Substitutions in a minibinder against a Streptomyces PRC-barrel protein

A tyrosine on a target loop stands out at this site, meeting two of the binder's helices at once. The target is a PRC-barrel domain-containing protein from Streptomyces, and the binder is a 72-residue minibinder. All structures and binding effects here are model predictions, and experiments might show otherwise.

Target sequence: MMLLSQVLGHPVISAEDARPAGEVAGLGIDPRTRRITELYLRATKSGGDSVPWSHVRGMGPDAVIIDTGAAAATEAGRGGSHSRAHKRLLGKRVLTEYGEDIGTLTEVTFDPDTGSVGDLYVGREQVPGSRLVGLGPYALILGAGPPPTPAD

Starting binder sequence: HLSLEERMEAFEEHLREAFGDIEFSPSEEHRQEFLRFLEKRPGLDANNHEDLIRALRFARRNGIFQFPAQQQ

Predicted complex (target, then binder):
Amino acid sequence: MMLLSQVLGHPVISAEDARPAGEVAGLGIDPRTRRITELYLRATKSGGDSVPWSHVRGMGPDAVIIDTGAAAATEAGRGGSHSRAHKRLLGKRVLTEYGEDIGTLTEVTFDPDTGSVGDLYVGREQVPGSRLVGLGPYALILGAGPPPTPAD
Amino acid sequence: HLSLEERMEAFEEHLREAFGDIEFSPSEEHRQEFLRFLEKRPGLDANNHEDLIRALRFARRNGIFQFPAQQQ
């Protein structure tokens, strides 16, 4: 298991030419499958800001290896601010499925080989990734929590 | 000025945008229940996150929607 906090800022390297392709800016996660779907990048020459997980060849302790050219295929003109604002995981608000604010996402663990999400850390509390049921720009949603006190 | 039904559609859209993929009940009874919730609260604004959280809570407690990941 790797920690998301430990891979942020790692160099991203193109596999066939060993050239820098950017730095890890984040990971995209699908709440339905609880798998990583995208690698988010910054500091790319192309202006591309994402790589599909299928094009990530390896994620090691010191660097991430991608297929040559994979980052250049993502987009232009929508780059850093949009990517960062909508795709940040650490620090994201965490709500129950009933809208109860239970803290902020402080860590995510994942298997770098399979792309499977392991555990989520909300404040200091560790919860299994199987509780992840929703993920949007405003909040991450955990299921199977107690119902909140009714409020208007 | 949005009609009550246009307000409901705006809330559904903003709930998905804010909180991720949501599956709304096909039940007409649930639809009418959500419309009544909005009708009683004419100042509730889909662009306001606190109001979205109030709508989220009401809709989830009354079975008006679900998060598809919970169905496994």
């Amino acid at each position: 298991m790797m920690l998301l906090s430990q891979v942020l800022g790692h160099p991203v390297i193109s596999a066939e030419d060993a050239r820098p392709a950017g730095e890890v800016a984040g990971l995209g996660i699908d709440p339905r499958t609880r798998r990583i779907t995208e690698l988010y990048l910054r500091a790319t020459k192309s202006g591309g800001d994402s790589v599909p997980w299928s094009h990530v060849r390896g994620m090691g302790p010191d660097a991430v290896i991608i297929d040559t050219g994979a980052a250049a295929a993502t987009e232009a003109g929508r780059g850093g601010s949009h990517s960062r604002a909508h795709k940040r995981l650490l620090g994201k608000r965490v709500l129950t499925e009933y809208g109860e604010d239970i803290g902020t996402l402080t860590e995510v663990t994942f298997d770098p080989d399979t792309g499977s999400v392991g555990d989520l850390y909300v404040g200091r509390e560790q919860v299994p990734g199987s509780r992840l049921v929703g993920l949007g720009p405003y909040a991450l949603i955990l299921g199977a929590g107690p119902p909140p006190t009714p409020a208007d | 000025h949005l009609s009550l039904e246009e307000r409901m559609e705006a809330f559904e859209e903003h709930l998905r945008e804010a909180f991720g993929d949501i599956e709304f009940s096909p039940s007409e009874e649930h639809r009418q229940e959500f419309l009544r919730f909005l009708e009683k609260r004419p100042g509730l604004d889909a662009n306001n996150h606190e109001d979205l959280i109030r709508a989220l809570r009401f809709a989830r407690r009354n079975g008006i929607f679900q998060f598809p990941a919970q169905q496994q």

That tyrosine is the target's Tyr138. From binder helix 1, Ala18 forms a backbone hydrogen bond with it, and Phe19 lies against it and target Leu95, Ala139 and Ile141. Binder helix 3 reaches it through His49 and Ile53, then continues past target Glu97 and Tyr98. The binder's tail loop covers target Val133, and binder Asp21 pairs with target Arg32. Each trial is compared with the parent sequence, the best design up to that point.

Trial 1, E50Q/R57H/F67Y, comes out far behind in the prediction, with no reliable placement on the target. In the parent, binder Arg57 hydrogen-bonds to the backbone of target Tyr98, and binder Phe67 rests on target Glu97, Val133, Gly134 and Ile141. Histidine may be too short for that bond, and an added hydroxyl may suit the largely nonpolar patch poorly, but neither is tested alone.

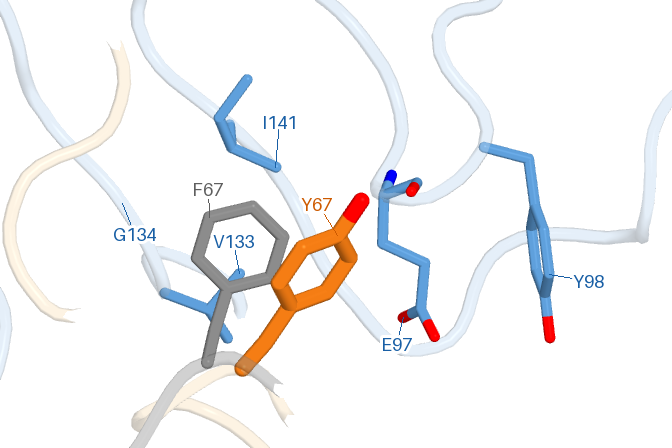
F67Y laid onto the parent's pose near target Glu97, Val133 and Ile141, with the old side chain gray, the new one orange and target residues blue. Only one of the repeated predictions is pictured each time, with dashes for its possible hydrogen bonds; the text goes by what most predictions agree on, which may be fewer bonds.

Trial 2, E17Y/H49E/R61F, leaves predicted affinity about level, and the parent stays. Binder Tyr17 settles against target Pro137, which glutamate only grazed. Binder Glu49 keeps the contact with target Tyr138 and adds a salt bridge to target Arg93. Binder Phe61 trades arginine's contacts with target Tyr98 and Pro148 for one with Pro150. Gains and losses may cancel.

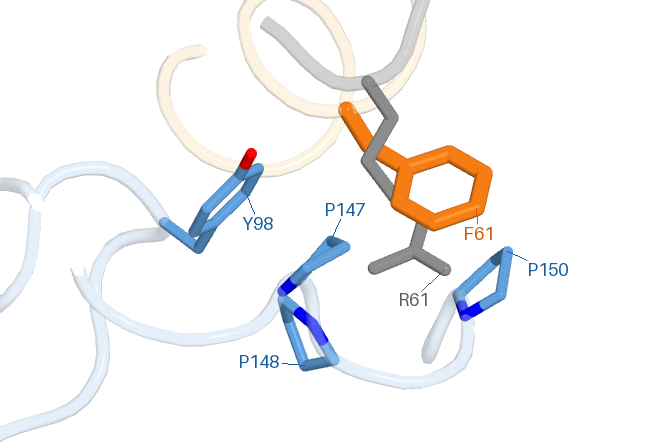
R61F with target Tyr98, Pro148 and Pro150.

With E33A/H49E/Q70Y, trial 3 is expected to be a weaker binder, and its position is uncertain. Binder Glu33 has no lasting target contact, and H49E appeared in trial 2 without net harm. That points tentatively to the tail, where binder Gln70 hydrogen-bonds to target Glu97 beside Val133, a fit that a bulky ring might not reproduce.

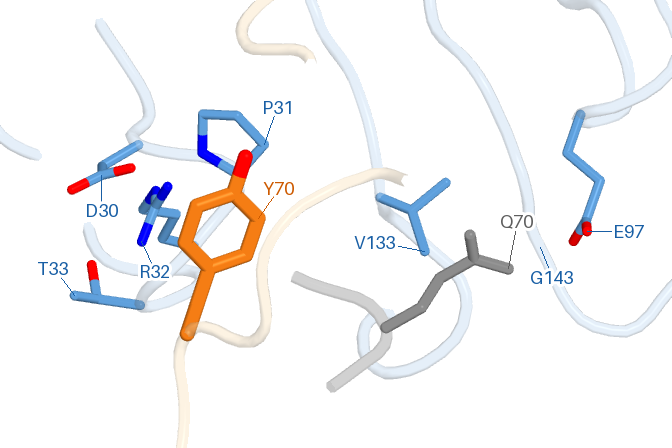
Q70Y laid onto the parent's pose near target Arg32, Glu97 and Val133.

In trial 4, E9K/L56A, the modelled interface deteriorates sharply and no dependable pose emerges. Binder Glu9 makes no regular target contact, and binder Leu56 only brushes target Glu97, Tyr98 and Gly99, so the contacts explain little. Leucine may support helix 3 within the fold, or the charge reversal on helix 1 may matter.

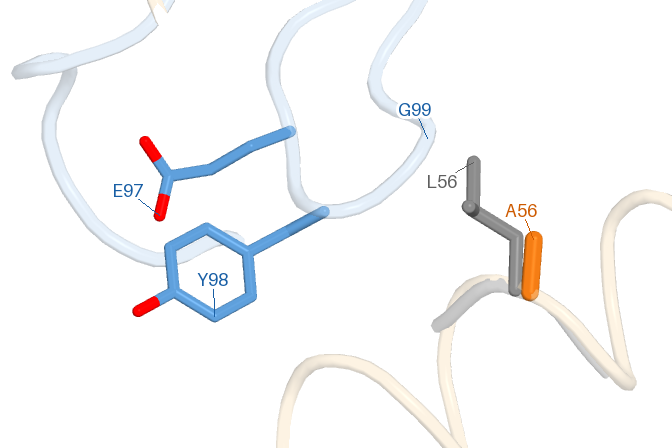
L56A laid onto the parent's pose beside target Glu97, Tyr98 and Gly99.

Trial 5 makes E50H/L56A/R61I, all on helix 3, and predicted affinity decreases greatly, with the binding mode unresolved. Binder Glu50 has no stable partner in the parent, while isoleucine cannot copy the hydrogen bond from binder Arg61 to the backbone of target Pro148. L56A recurs in a second poor variant, which raises suspicion without isolating it.

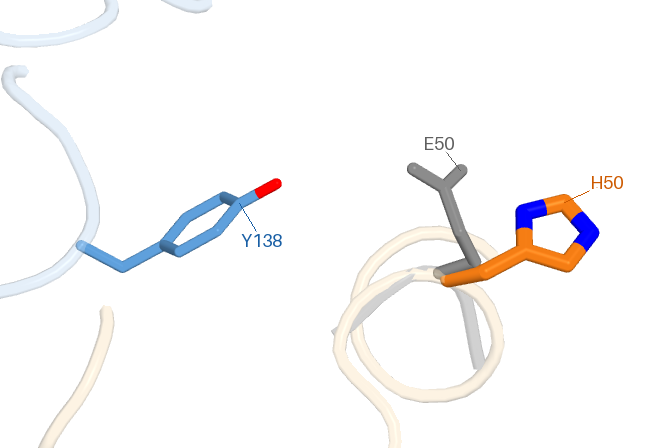
E50H laid onto the parent's pose near target Tyr138.

D21Q/R61H puts trial 6 behind in the prediction, without a trustworthy pose. Neutral glutamine cannot form the salt bridge that binder Asp21 makes with target Arg32. Histidine also has less reach than binder Arg61 toward target Tyr98 and Pro148. Either loss could contribute.

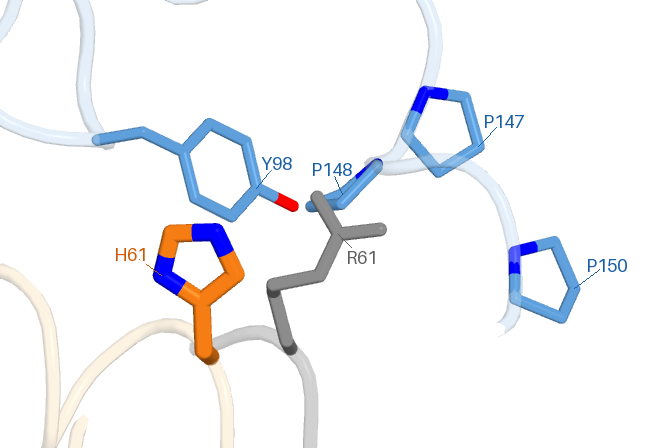
R61H with target Tyr98, Pro148 and Pro150.

Trial 7, H49L/R61M/A69W, is expected to be a much weaker binder and finds no settled position. It removes the ring of binder His49 from target Tyr138 and the charge of binder Arg61 from beside target Tyr98. It also puts the largest side chain where little binder Ala69 meets target Val133, possibly crowding the tail.

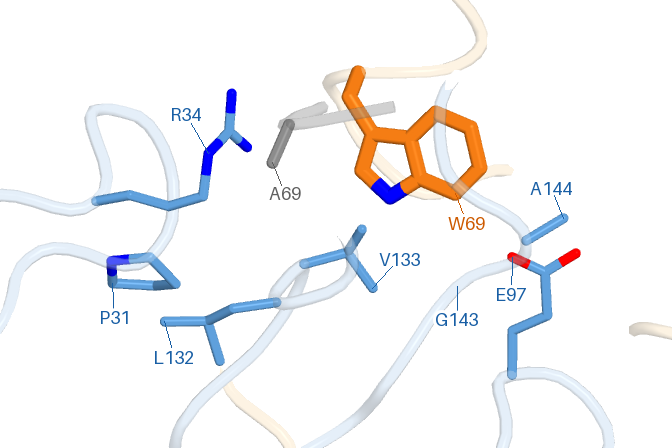
A69W among target Pro31, Arg34, Leu132 and Val133.

Predicted affinity decreases steeply in trial 8, A18I/R60N/R61M, and the complex cannot be placed with confidence. Binder Arg60 normally lies along target Glu97 and Tyr98 and forms a salt bridge with the glutamate, which short, neutral asparagine cannot do. A larger side chain at binder position 18 may also disturb the close backbone approach to target Tyr138.

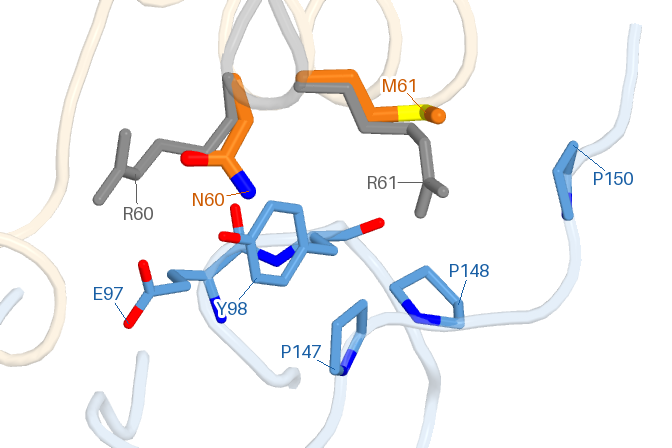
R60N and R61M laid onto the parent's pose near target Glu97, Tyr98 and Pro148.

Trial 9, R60G/F67M, also lands far behind in the prediction, with no clear pose. Glycine removes the binder side chain that pairs with target Glu97 and tends to loosen a helix. Methionine keeps binder position 67 hydrophobic but lacks the flat ring that covers target Val133, Gly134 and Ile141. Their separate costs are unknown.

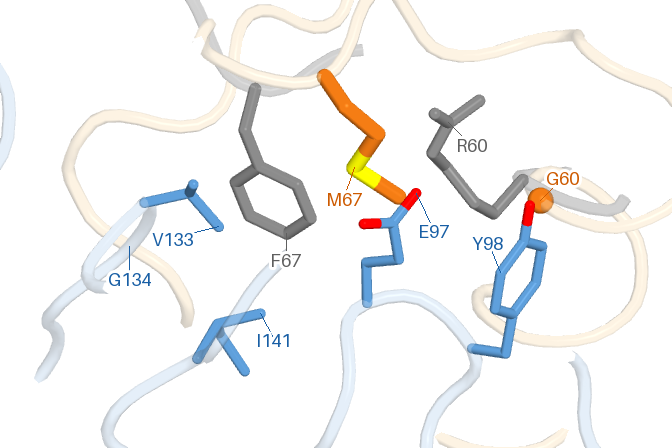
F67M and R60G laid onto the parent's pose near target Glu97, Tyr98, Val133 and Ile141.

Trial 10, N47S/Q71L, comes out ahead in the prediction and becomes the parent sequence. Neither binder loop position has a sustained target contact before or after, so direct contacts do not explain the gain. The substitutions might steady the approach to helix 3 or the tail.

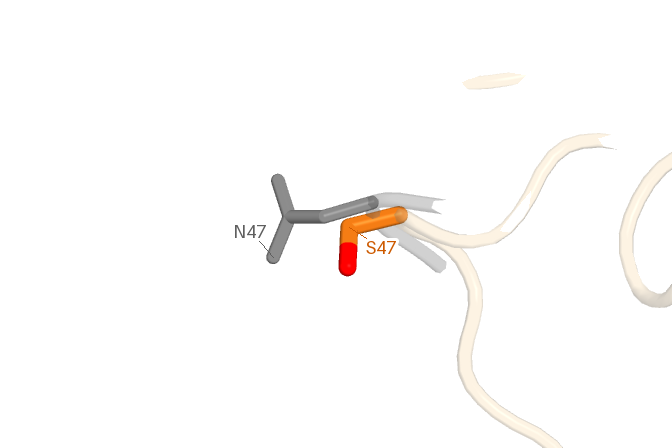
N47S, with no target residue close enough to draw.

With A18E/R61K in trial 11, the modelled interface deteriorates severely and the pose becomes unreliable. In this parent, binder Ala18 makes backbone hydrogen bonds with target Tyr138 and Ala139, and binder Arg61 leans on target Tyr98. Lysine keeps the positive charge but lacks arginine's flat end. As with isoleucine earlier, glutamate at position 18 may be too large for the backbones to meet.

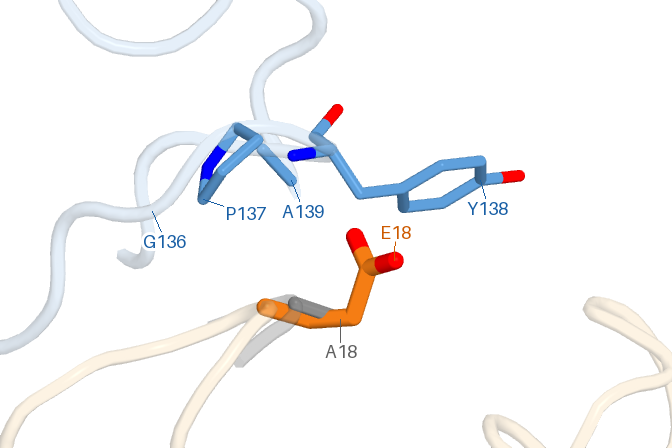
A18E laid onto the parent's pose beside target Gly136, Pro137, Tyr138 and Ala139.

Trial 12, H14A/R41H/Q66V, is expected to bind far more weakly, and no convincing complex forms. None of these binder residues holds a persistent target contact in the parent. The cause is unclear, though an effect on the binder's own fold is plausible.

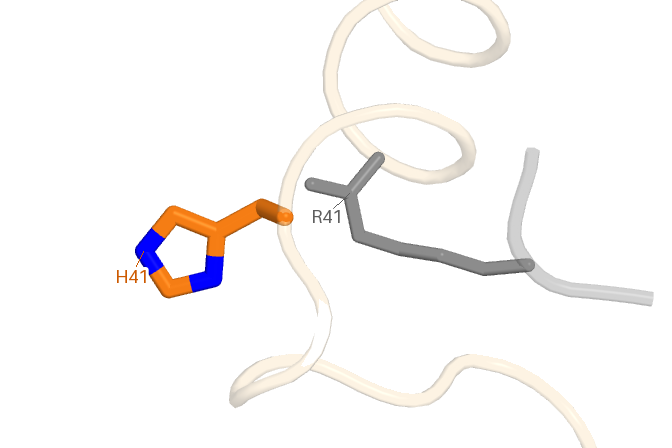
R41H laid onto the parent's pose, with no target residue close enough to draw.

Predicted affinity increases in trial 13, E12Q/L15M/F65M, and all three substitutions join the parent sequence. None of the positions touches the target consistently, before or after, and binder Phe19 even loses its contact with target Ala139. The benefit may come from how helix 1 and the tail settle within the binder, but the contacts do not show this.

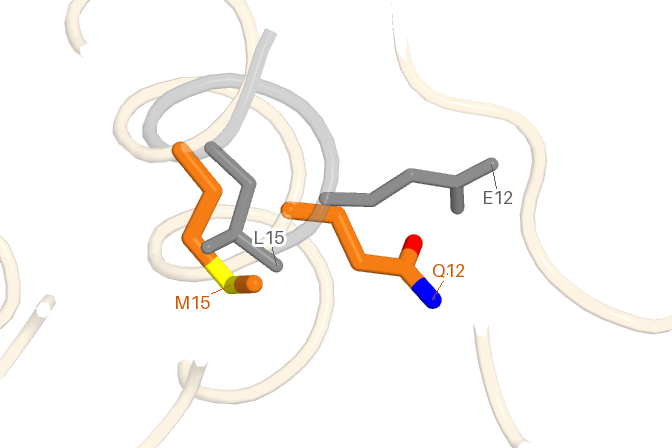
E12Q and L15M, with no target residue close enough to draw.

Trial 14, H49A/I53L/P68N, falls well behind in the prediction. Binder Ala49 still touches target Tyr138, but Leu53 only skims target Arg93, Leu95 and Gly99, whereas isoleucine fitted against Leu95, Gly99 and Tyr138. Binder Asn68 retains little of proline's contact with target Arg32. Binder Ala18 loses its backbone bonds and binder Phe19 leaves target Tyr138. New contacts from binder Glu50 to target Arg93 and binder Arg57 to target Gly99 apparently do not compensate.

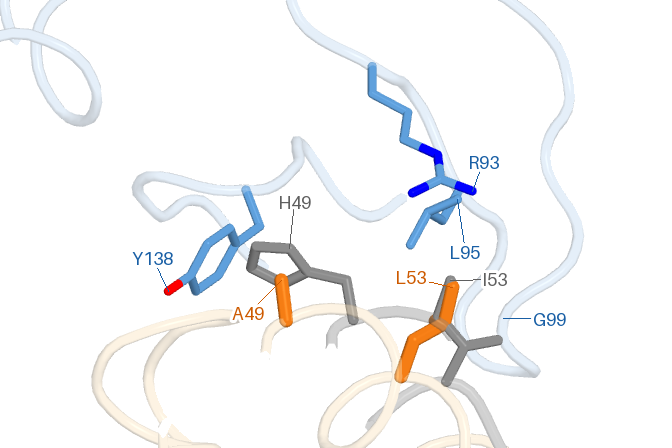
I53L and H49A with target Arg93, Leu95, Gly99 and Tyr138.

In trial 15, D21E/H49E/Q70N, predicted affinity decreases markedly. The local contacts look sound: binder Glu21 keeps the salt bridge to target Arg32, binder Asn70 keeps the hydrogen bond to target Glu97, and binder Glu49 and Glu50 both pair with target Arg93. However, binder Ala18 again loses its backbone bonds, and binder Phe19 parts from target Leu95. This suggests that the seating of helix 1 matters more than extra salt bridges.

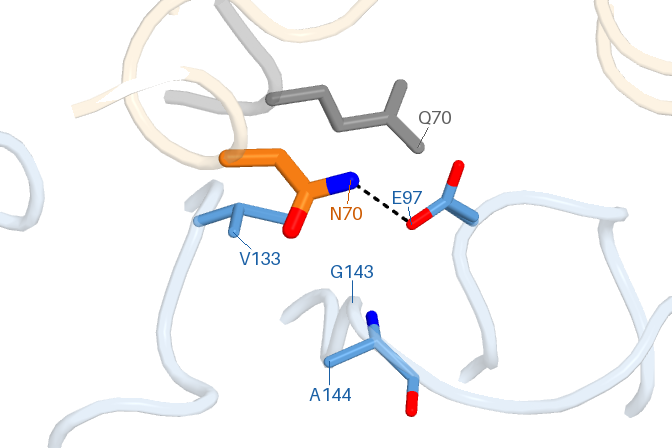
Q70N with target Glu97, Val133, Gly143 and Ala144.

E17M/D21A makes trial 16 a much weaker binder in the prediction. Binder Met17 only grazes target Gly136 and Pro137, as glutamate did. Binder Ala21 gives up the salt bridge and scarcely reaches target Arg32 and Val133. That loss is the likelier cause, and a new pairing of binder Glu50 with target Arg93 does not rescue the design.

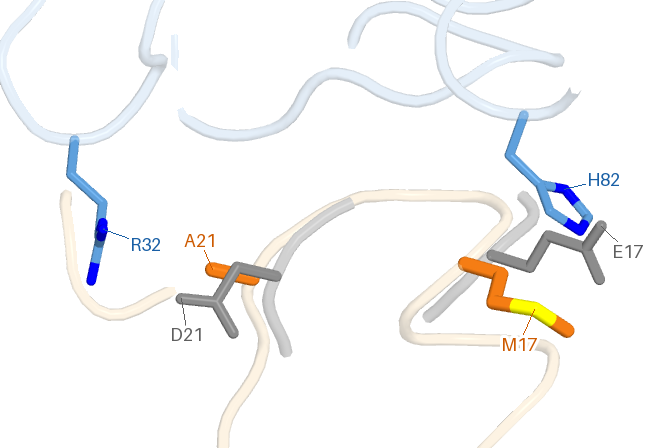
E17M and D21A with target Arg32 and His82.

The best design is that of trial 13, carrying E12Q/L15M/N47S/F65M/Q71L. It comes out far ahead of the start in the prediction and has a confidently modelled interface, although all its substitutions lie outside the steady contacts.

Final binder sequence: HLSLEERMEAFQEHMREAFGDIEFSPSEEHRQEFLRFLEKRPGLDASNHEDLIRALRFARRNGIMQFPAQLQ

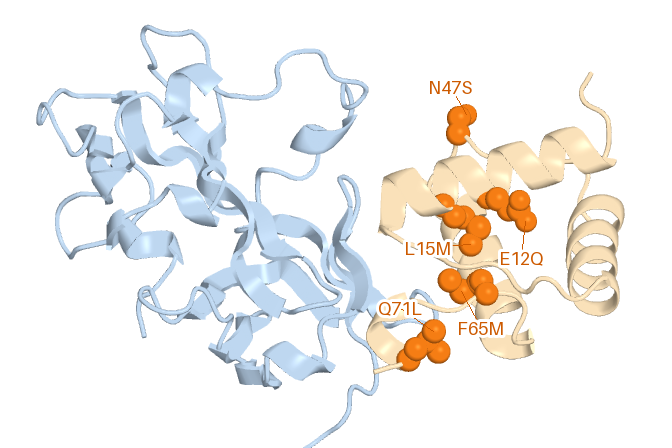
The final complex, with the target pale blue, the binder pale orange and side chains that differ from the start as orange spheres.

The predictions favor a binder that keeps a close fit around target Leu95 and Tyr138: a small residue at binder position 18 for backbone pairing, an aromatic Phe19, and a branched, hydrophobic Ile53. They favor keeping Asp21 opposite target Arg32, and the long, positive Arg57 and Arg60 along target Glu97 and Tyr98. In the tail, Phe67, Pro68, a small Ala69 and a hydrogen-bonding Gln70 cover the region of target Arg32, Glu97 and Val133. Binder positions 49 and 61 allow some variation, though no replacement there is part of an improved design.

The predictions argue against enlarging Ala18, removing the charge at position 21 or 60, trimming Leu56, adding bulk at positions 69 and 70, or reaching for target Arg93 at the expense of helix 1. Because the substitutions come in groups, these remain inferences. Positions away from the target deserve attention too, since changes there account for both predicted gains and at least one large loss.